# Mutations in a minibinder against an archaeal 4VR protein

The binder covers a β-sheet face, its adjoining loops and the C-terminal tail of a 4-vinyl reductase (4VR) domain-containing protein from Candidatus Bathyarchaeota archaeon. All structures and mutational effects here are computed rather than measured.

Target: MGAYSRRMASICESLLGAGKELLYRSGEALAEKEFAGSSSRDLKLALEKISEAYSSLSLGELRMDGAGSTFIIVAIHDCATCADAKRDGRTYCWFDAGYIAGALKTMLQKDFIAVETKCRGTGHDRCEFMITVRPTRRGARAPSTFRPMDKMPM

Starting 88-residue minibinder: MKYTPKQYKRAITKHFKRYYGAKKVHIDAYAIKYDDDKRVVLEVEVEKPDGEFETYYVIFDENDDALMFDGNGNPMPVRLEKEDYKEQ

Computed backbone of the complex, before any changes:
């Protein structure tokens, strides 16, 4: 599974010059279809549905590790996408990033984006994503979308 | 985590004033914890000279190497020296 996904990403990058974006958009589109008609008003419940989708297919264990007012940190443990990736300094879980963002967008009706910040390719034992909501217009403040967890004192 | 919240905020404030021409910089700092791995994430709001706002995120790894993104998830260059964490 992981090696196949990484080969597909490499092939797409070689052929299209945009393999990472193609994987992200593909994950996003799949999630939009899978969660169509699903609605949630609660981030925690939405993340639980995504985590169940991952567990049911043995793709990894998805959890939220932390939150600020405009971001959350989500991790996937034992991620299938990068399971046997070599330590080459790269992140590989672009499909997962798109899938998570697409699922949250569909269920919560906000323009979520996800960026992978840790991967087996970068030498870490888990995949980690920073998830935010795009500002509503250029020059605007990022929306305070989440309940902060571990804000450090001034 | 080698530094205090004030020190992380100071270093990043200097960076935005120095390289982005920031008028004002507001930073919230968060400790993200998983097991024994504790990391700092900064939520940075920059007021540009034209009065518009930009949001940036700075994530520090276990070596306090910084990784920065803008509000659209685009990676941004950032480089900090030990001197940037000190009061001047």
């Amino acid at each position: 599974m992981g090696a196949y996904s990484r080969r597909m990403a490499s092939i797409c990058e070689s052929l299209l010059g945009a393999g990472k974006e193609l994987l992200y958009r593909s994950g996003e589109a799949l999630a939009e279809k899978e969660f169509a008609g699903s609605s949630s008003r609660d981030l925690k419940l939405a993340l639980e549905k995504i985590s169940e989708a991952y567990s049911s297919l043995s793709l990894g264990e998805l959890r939220m590790d932390g939150a600020g007012s405009t971001f959350i940190i989500v991790a996937i443990h034992d991620c299938a996408t990068c399971a046997d990736a070599k330590r080459d300094g790269r992140t590989y879980c672009w499909f997962d990033a798109g899938y998570i963002a697409g699922a949250l967008k569909t269920m919560l009706q906000k323009d979520f984006i996800a960026v992978e910040t840790k991967c087996r390719g970068t030498g870490h034992d888990r995949c980690e994503f920073m998830i935010t909501v795009r500002p509503t217009r250029r020059g605007a403040r990022a929306p305070s979308t989440f309940r902060p967890m571990d804000k450090m004192p001034m | 985590m080698k530094y205090t919240p004030k020190q992380y905020k100071r270093a990043i404030t200097k960076h935005f004033k120095r390289y982005y021409g920031a008028k004002k910089v507001h930073i919230d700092a968060y400790a993200i914890k998983y097991d024994d791995d504790k990391r700092v994430v900064l939520e940075v709001e920059v007021e540009k000279p034209d009065g518009e706002f930009e949001t940036y995120y700075v994530i520090f790894d276990e070596n306090d190497d910084a990784l920065m993104f803008d509000g659209n998830g685009n990676p941004m260059p950032v480089r900090l020296e030990k001197e940037d964490y000190k009061e001047q």

Binder Val41, Tyr57, Ile59 and Phe69 cover a largely nonpolar target patch including Phe71, Val115 and Met130, while the binder's first strand pairs with the tail. Every mutation is in the binder, and each mutant is compared with the parent, the best design so far.

## Ala31Ser, Glu43Gln, Tyr57Arg

Alanine 31 to serine, glutamate 43 to glutamine and tyrosine 57 to arginine have a strongly negative predicted effect. No reliable complex emerges. In the parent, Glu43 and Tyr57 hydrogen-bond to target Thr70. Placing arginine's charge against target Phe71 and Met130 may be costly, though the mutations are not separated.

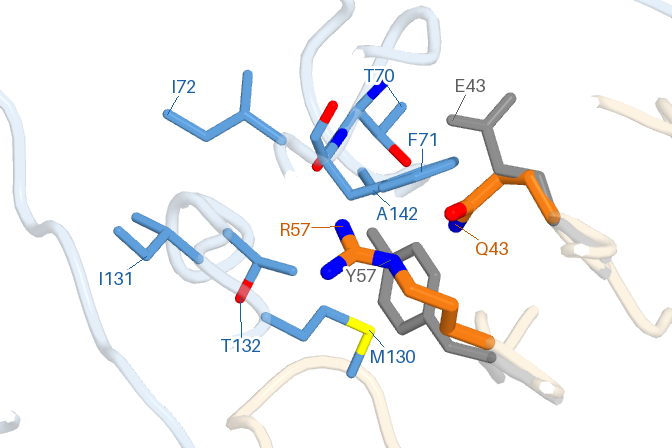
Tyrosine 57 to arginine and glutamate 43 to glutamine, overlaid on the parent's pose near target Thr70, Phe71 and Met130 (old side chains gray, new orange, target blue). In every panel, a dashed line is a polar contact in that particular model; the text counts only contacts that most of the models share.

## Lys6Glu, Glu62His

For lysine 6 to glutamate with glutamate 62 to histidine, the predicted effect is strongly negative. The mutant cannot be placed with confidence. The parent's modest contacts, Lys6 against target Met154 and Glu62 grazing target His124, do not explain this.

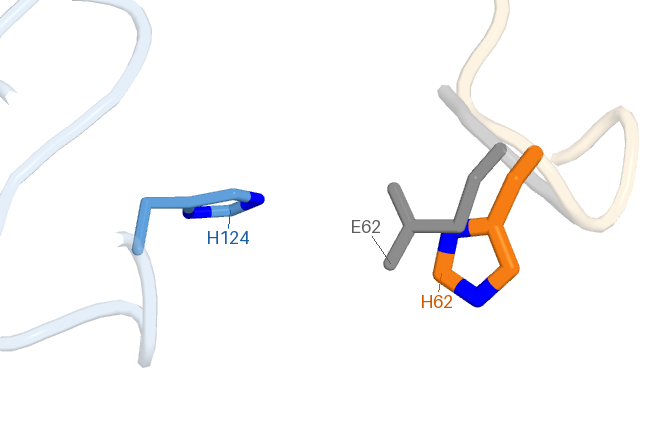
Glutamate 62 to histidine, overlaid on the parent's pose beside target His124.

## Ala31Glu, Ile32Met

Alanine 31 to glutamate and isoleucine 32 to methionine produce a large negative predicted effect. The binder docks differently: residue 31 switches backbone partner from target Asp150 to Arg147, and residue 32 leaves target Gly66 and Ile73 for Met130, Thr132 and Met149. Repulsion between the new glutamate and Asp150 may contribute.

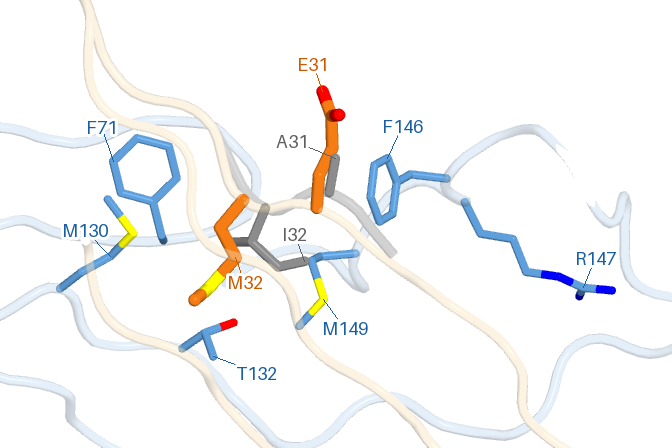
Both mutations near target Phe71, Met130 and Arg147, with the parent overlaid on the new pose.

## Val41Met

The predicted effect of valine 41 to methionine alone is strongly negative. Valine rests against target Phe71, whereas the mutant finds no dependable placement, suggesting little room for a longer side chain.

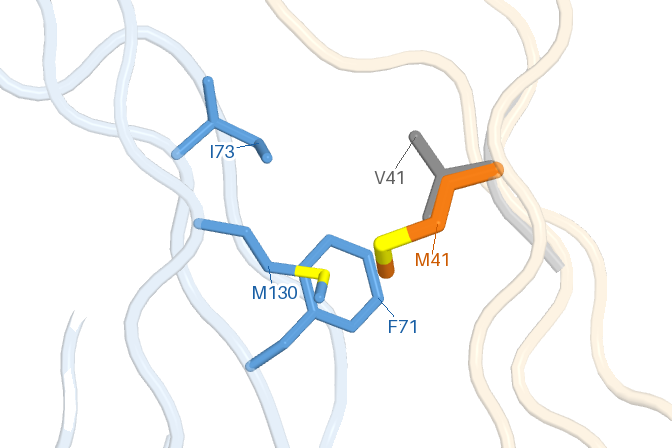
Valine 41 to methionine, overlaid on the parent's pose near target Phe71, Ile73 and Met130.

## Asp35Gly

Aspartate 35 to glycine has a positive predicted effect, and this mutant becomes the parent. The aspartate has no consistent target contact, and glycine only brushes target Arg126. Binder Tyr34 gains target His124, perhaps because glycine relaxes the loop.

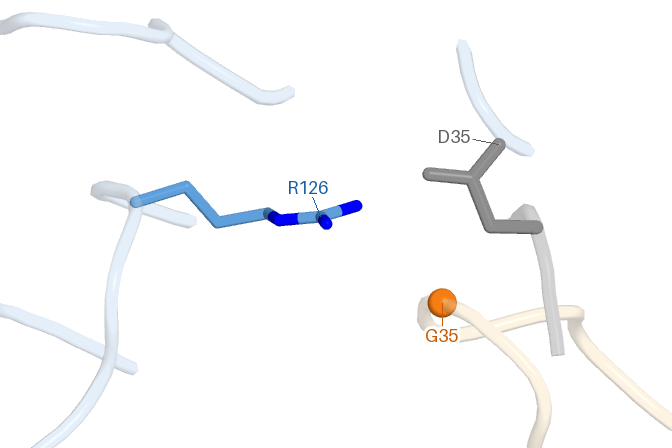
Aspartate 35 to glycine beside target Arg126.

## Tyr34Ser, Gly73Leu

With tyrosine 34 to serine and glycine 73 to leucine, the predicted effect is positive, and both are kept. Serine gives up packing against target Lys118 and His124 but hydrogen-bonds to Asp65. Where glycine grazes target Val115, leucine covers Ile113, Ala114, Val115, Met130 and Thr132. Burying this surface plausibly helps, although neither mutation is tested alone.

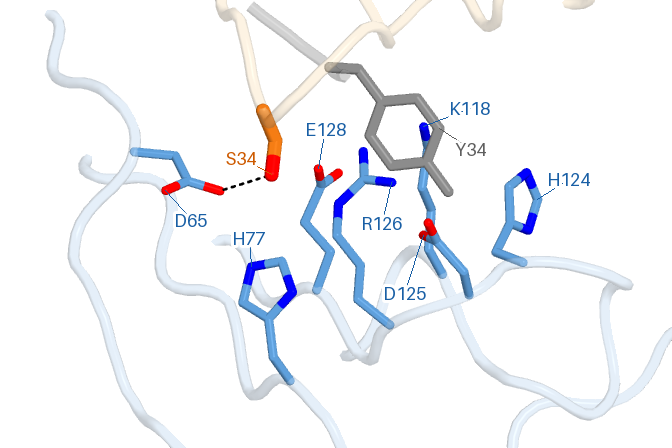
Tyrosine 34 to serine near target Asp65, Lys118, His124 and Arg126.

## Phe69Trp

Phenylalanine 69 to tryptophan is predicted to be neutral and is not kept. Both rings cover target Val115 and Thr117. Tryptophan reaches target Met130 as binder Ile59 and Leu73 lose it, apparently just redistributing the packing.

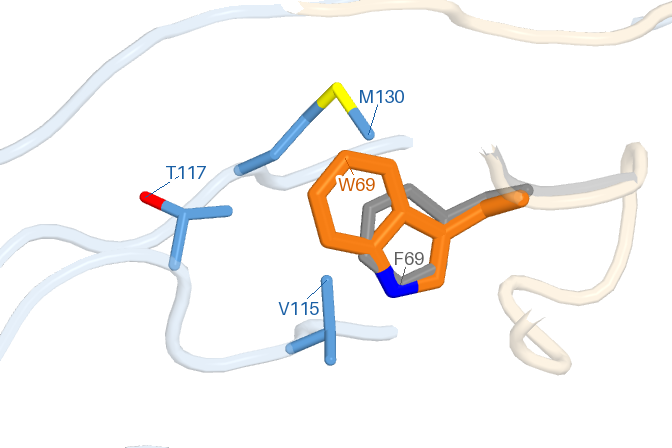
Phenylalanine 69 to tryptophan near target Val115, Thr117 and Met130.

## Lys9Phe, Glu62Tyr, Leu67Gln

Lysine 9 to phenylalanine, glutamate 62 to tyrosine and leucine 67 to glutamine have little predicted effect, so the parent stands. Residue 9 still meets target Met154, and Tyr62 has no steady partner. Gln67 hydrogen-bonds to the backbone of target Thr117, with no evident net benefit.

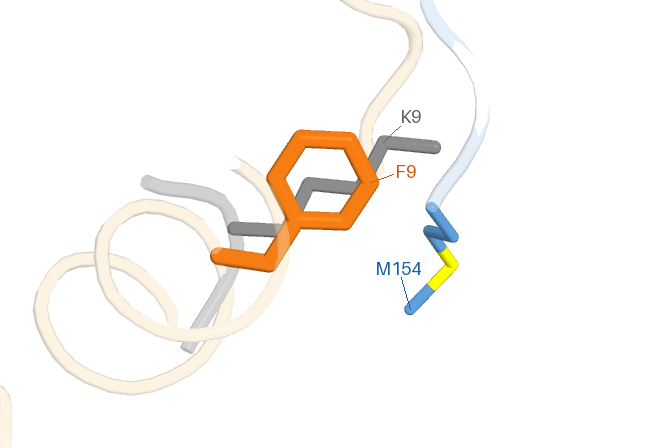
Lysine 9 to phenylalanine beside target Met154.

## Lys33Asp, Glu43Tyr, Leu73Phe

A strongly negative effect is predicted for lysine 33 to aspartate, glutamate 43 to tyrosine and leucine 73 to phenylalanine. The binder shifts. Phe73 retains leucine's patch, but Asp33 loses a faint contact with target Asp65. Tyr43 forfeits the hydrogen bonds to target Ser69 and Thr70, a plausible source of the penalty.

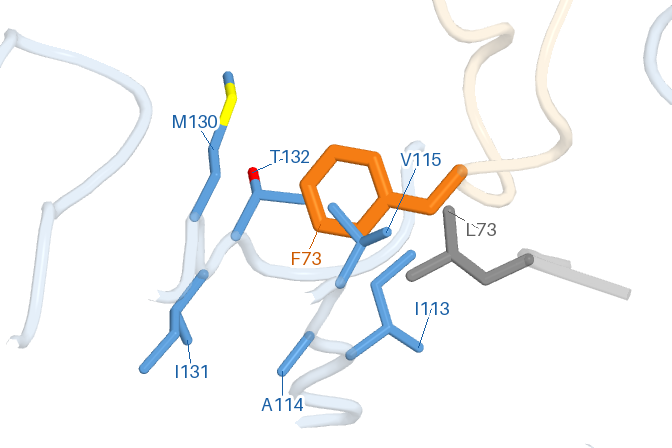
Leucine 73 to phenylalanine near target Ile113, Val115 and Met130.

## Glu52Tyr, Asn72Asp

Glutamate 52 to tyrosine with asparagine 72 to aspartate is neutral in prediction, and neither is retained. Residue 52 trades a salt bridge with target Arg137 for contact with Gly139, while Asp72 gains a bridge to target Arg134. The changes may cancel.

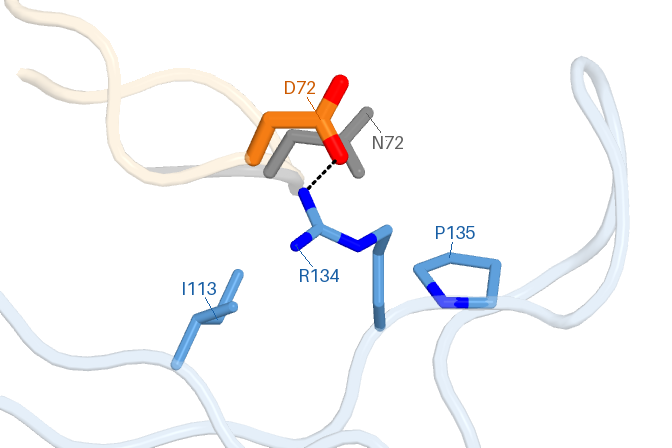
Asparagine 72 to aspartate near target Ile113, Arg134 and Pro135.

## Ala31Arg, Asp37Glu

The predicted effect of alanine 31 to arginine and aspartate 37 to glutamate is negligible, leaving the parent in place. Arg31 preserves backbone pairing with target Asp150, and either acid at 37 bridges to target Lys118 and Arg126.

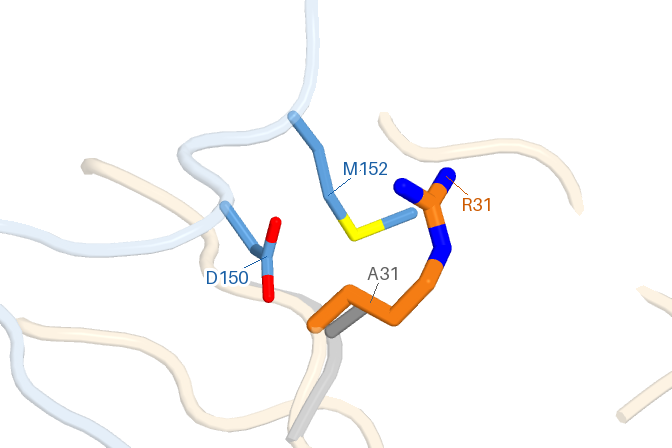
Alanine 31 to arginine beside target Asp150 and Met152.

## Asp37Tyr, Phe53Ser, Thr55Tyr

Together, aspartate 37 to tyrosine, phenylalanine 53 to serine and threonine 55 to tyrosine have a neutral predicted effect and are set aside. Tyr37 replaces salt bridges with packing and a hydrogen bond to target Lys118, while Ser53 stays peripheral. Tyr55 lies against target Ala140 and Arg141 but loses threonine's hydrogen bond to Ala142. Added packing may offset the polar losses.

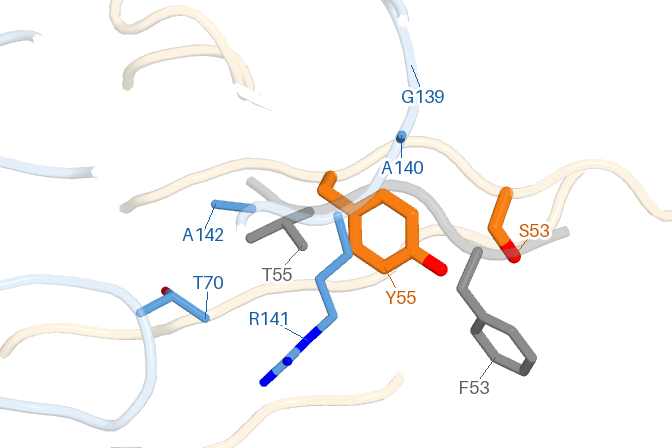
Threonine 55 to tyrosine and phenylalanine 53 to serine along target Gly139 through Ala142.

## Pro5Ala, Lys48Leu, Tyr57His

No clear effect is predicted for proline 5 to alanine, lysine 48 to leucine and tyrosine 57 to histidine, so the parent remains. Ala5 still touches target Met152, and residue 48 has no regular partner either way. Histidine keeps a hydrogen bond to target Thr70 and packing against Phe71 and Met130, apparently doing most of tyrosine's job.

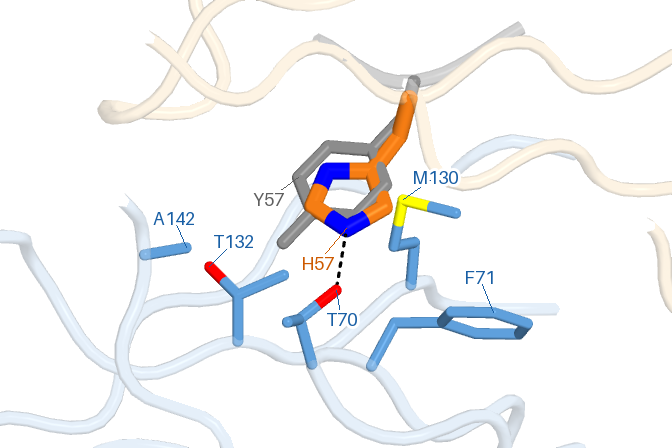
Tyrosine 57 to histidine near target Thr70, Phe71 and Met130.

## Glu45Asp, Glu54Asp, Ile59Val

Glutamate 45 to aspartate, glutamate 54 to aspartate and isoleucine 59 to valine are predicted to be neutral and are not adopted. The shorter acids draw back from target Arg141 and Gly139, and valine keeps target Met130 but loses Thr117. These positions seem to tolerate trimming.

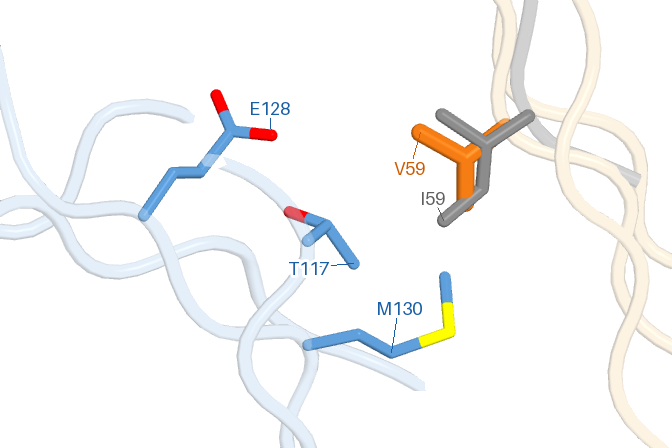
Isoleucine 59 to valine near target Thr117, Glu128 and Met130.

## Glu43Arg, Phe53Trp

Glutamate 43 to arginine with phenylalanine 53 to tryptophan has a negative predicted effect. Arginine still hydrogen-bonds to target Thr70 but loses the backbone of Ser69 and Thr70, probably because it cannot accept hydrogen bonds as a carboxylate does. Trp53 gains backbone pairing with target Gly139, while binder Asp28 loses its salt bridge to target Lys151.

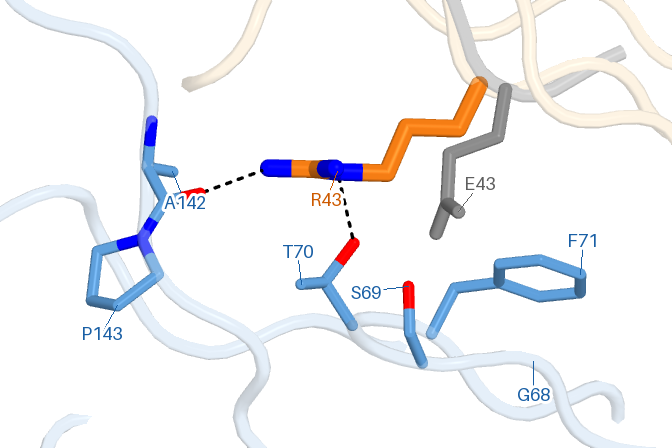
Glutamate 43 to arginine near target Ser69, Thr70 and Ala142.

## Ala31Arg, Tyr57His, Asn72Glu

For alanine 31 to arginine, tyrosine 57 to histidine and asparagine 72 to glutamate, the predicted effect is positive, and all three are carried forward. Arg31 now forms a salt bridge with target Asp150, and Glu72 replaces glancing contacts with a bridge to target Arg138. His57 holds target Thr70, and binder Lys33 gains backbone pairing with target Asp65. Arg31 and His57 each appear in neutral mutants, pointing to Glu72 or the combination.

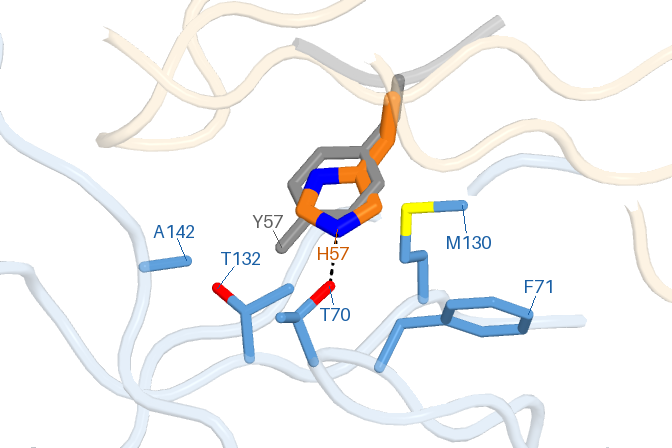
Tyrosine 57 to histidine near target Thr70, Phe71, Met130 and Thr132.

## Ala29Arg, Glu54Ile, Glu72Ile

Alanine 29 to arginine, glutamate 54 to isoleucine and glutamate 72 to isoleucine give a negative predicted effect. Ile54 loses target Gly139, and Ile72 exchanges the bridge to target Arg138 for contact with Pro135. Arg29 keeps target Met152 and reaches Pro153 and Met154, but binder Met1 and Pro5 lose Met152, possibly through crowding.

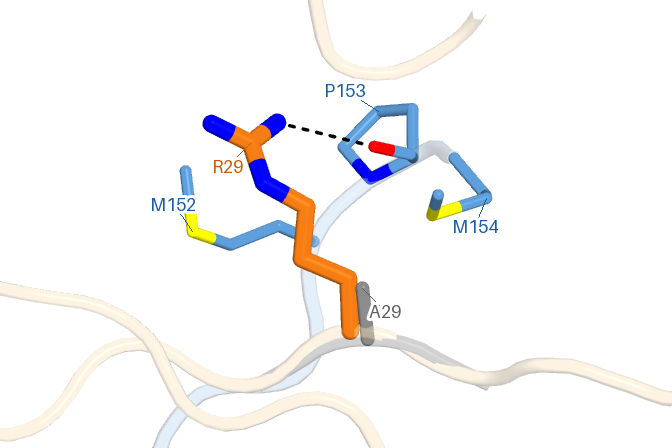
Alanine 29 to arginine beside target Met152, Pro153 and Met154.

## The resulting design

The best design combines aspartate 35 to glycine, tyrosine 34 to serine, glycine 73 to leucine, alanine 31 to arginine, tyrosine 57 to histidine and asparagine 72 to glutamate. Relative to the start, the predicted effect is strongly positive, and the interface is modelled with confidence.

Final sequence: MKYTPKQYKRAITKHFKRYYGAKKVHIDAYRIKSGDDKRVVLEVEVEKPDGEFETYHVIFDENDDALMFDGELNPMPVRLEKEDYKEQ

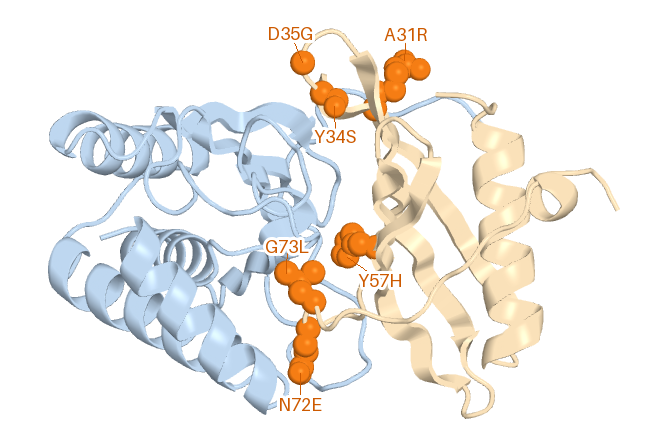
The final complex, with the target pale blue, the binder pale orange and mutated side chains as orange spheres.

## What the target wants from a binder

The predictions favor well-fitted cover over target Phe71, Val115 and Met130. On the binder, this means compact valine at 41, a hydrogen-bonding ring at 57, a branched aliphatic residue at 59, an aromatic at 69 and leucine at 73. They also favor glutamate at binder position 43, facing target Ser69 and Thr70. Every mutant replacing it fares worse, although each carries other mutations.

Around this core, the models favor glycine at binder position 35, backbone pairing of binder residues 29 and 31 with the target's tail, and complementary charges, with binder Arg31 facing target Asp150 and binder Glu72 facing target Arg138. They argue against methionine at binder position 41 and, less directly, against an acid at 31 or arginine at 29 or 57.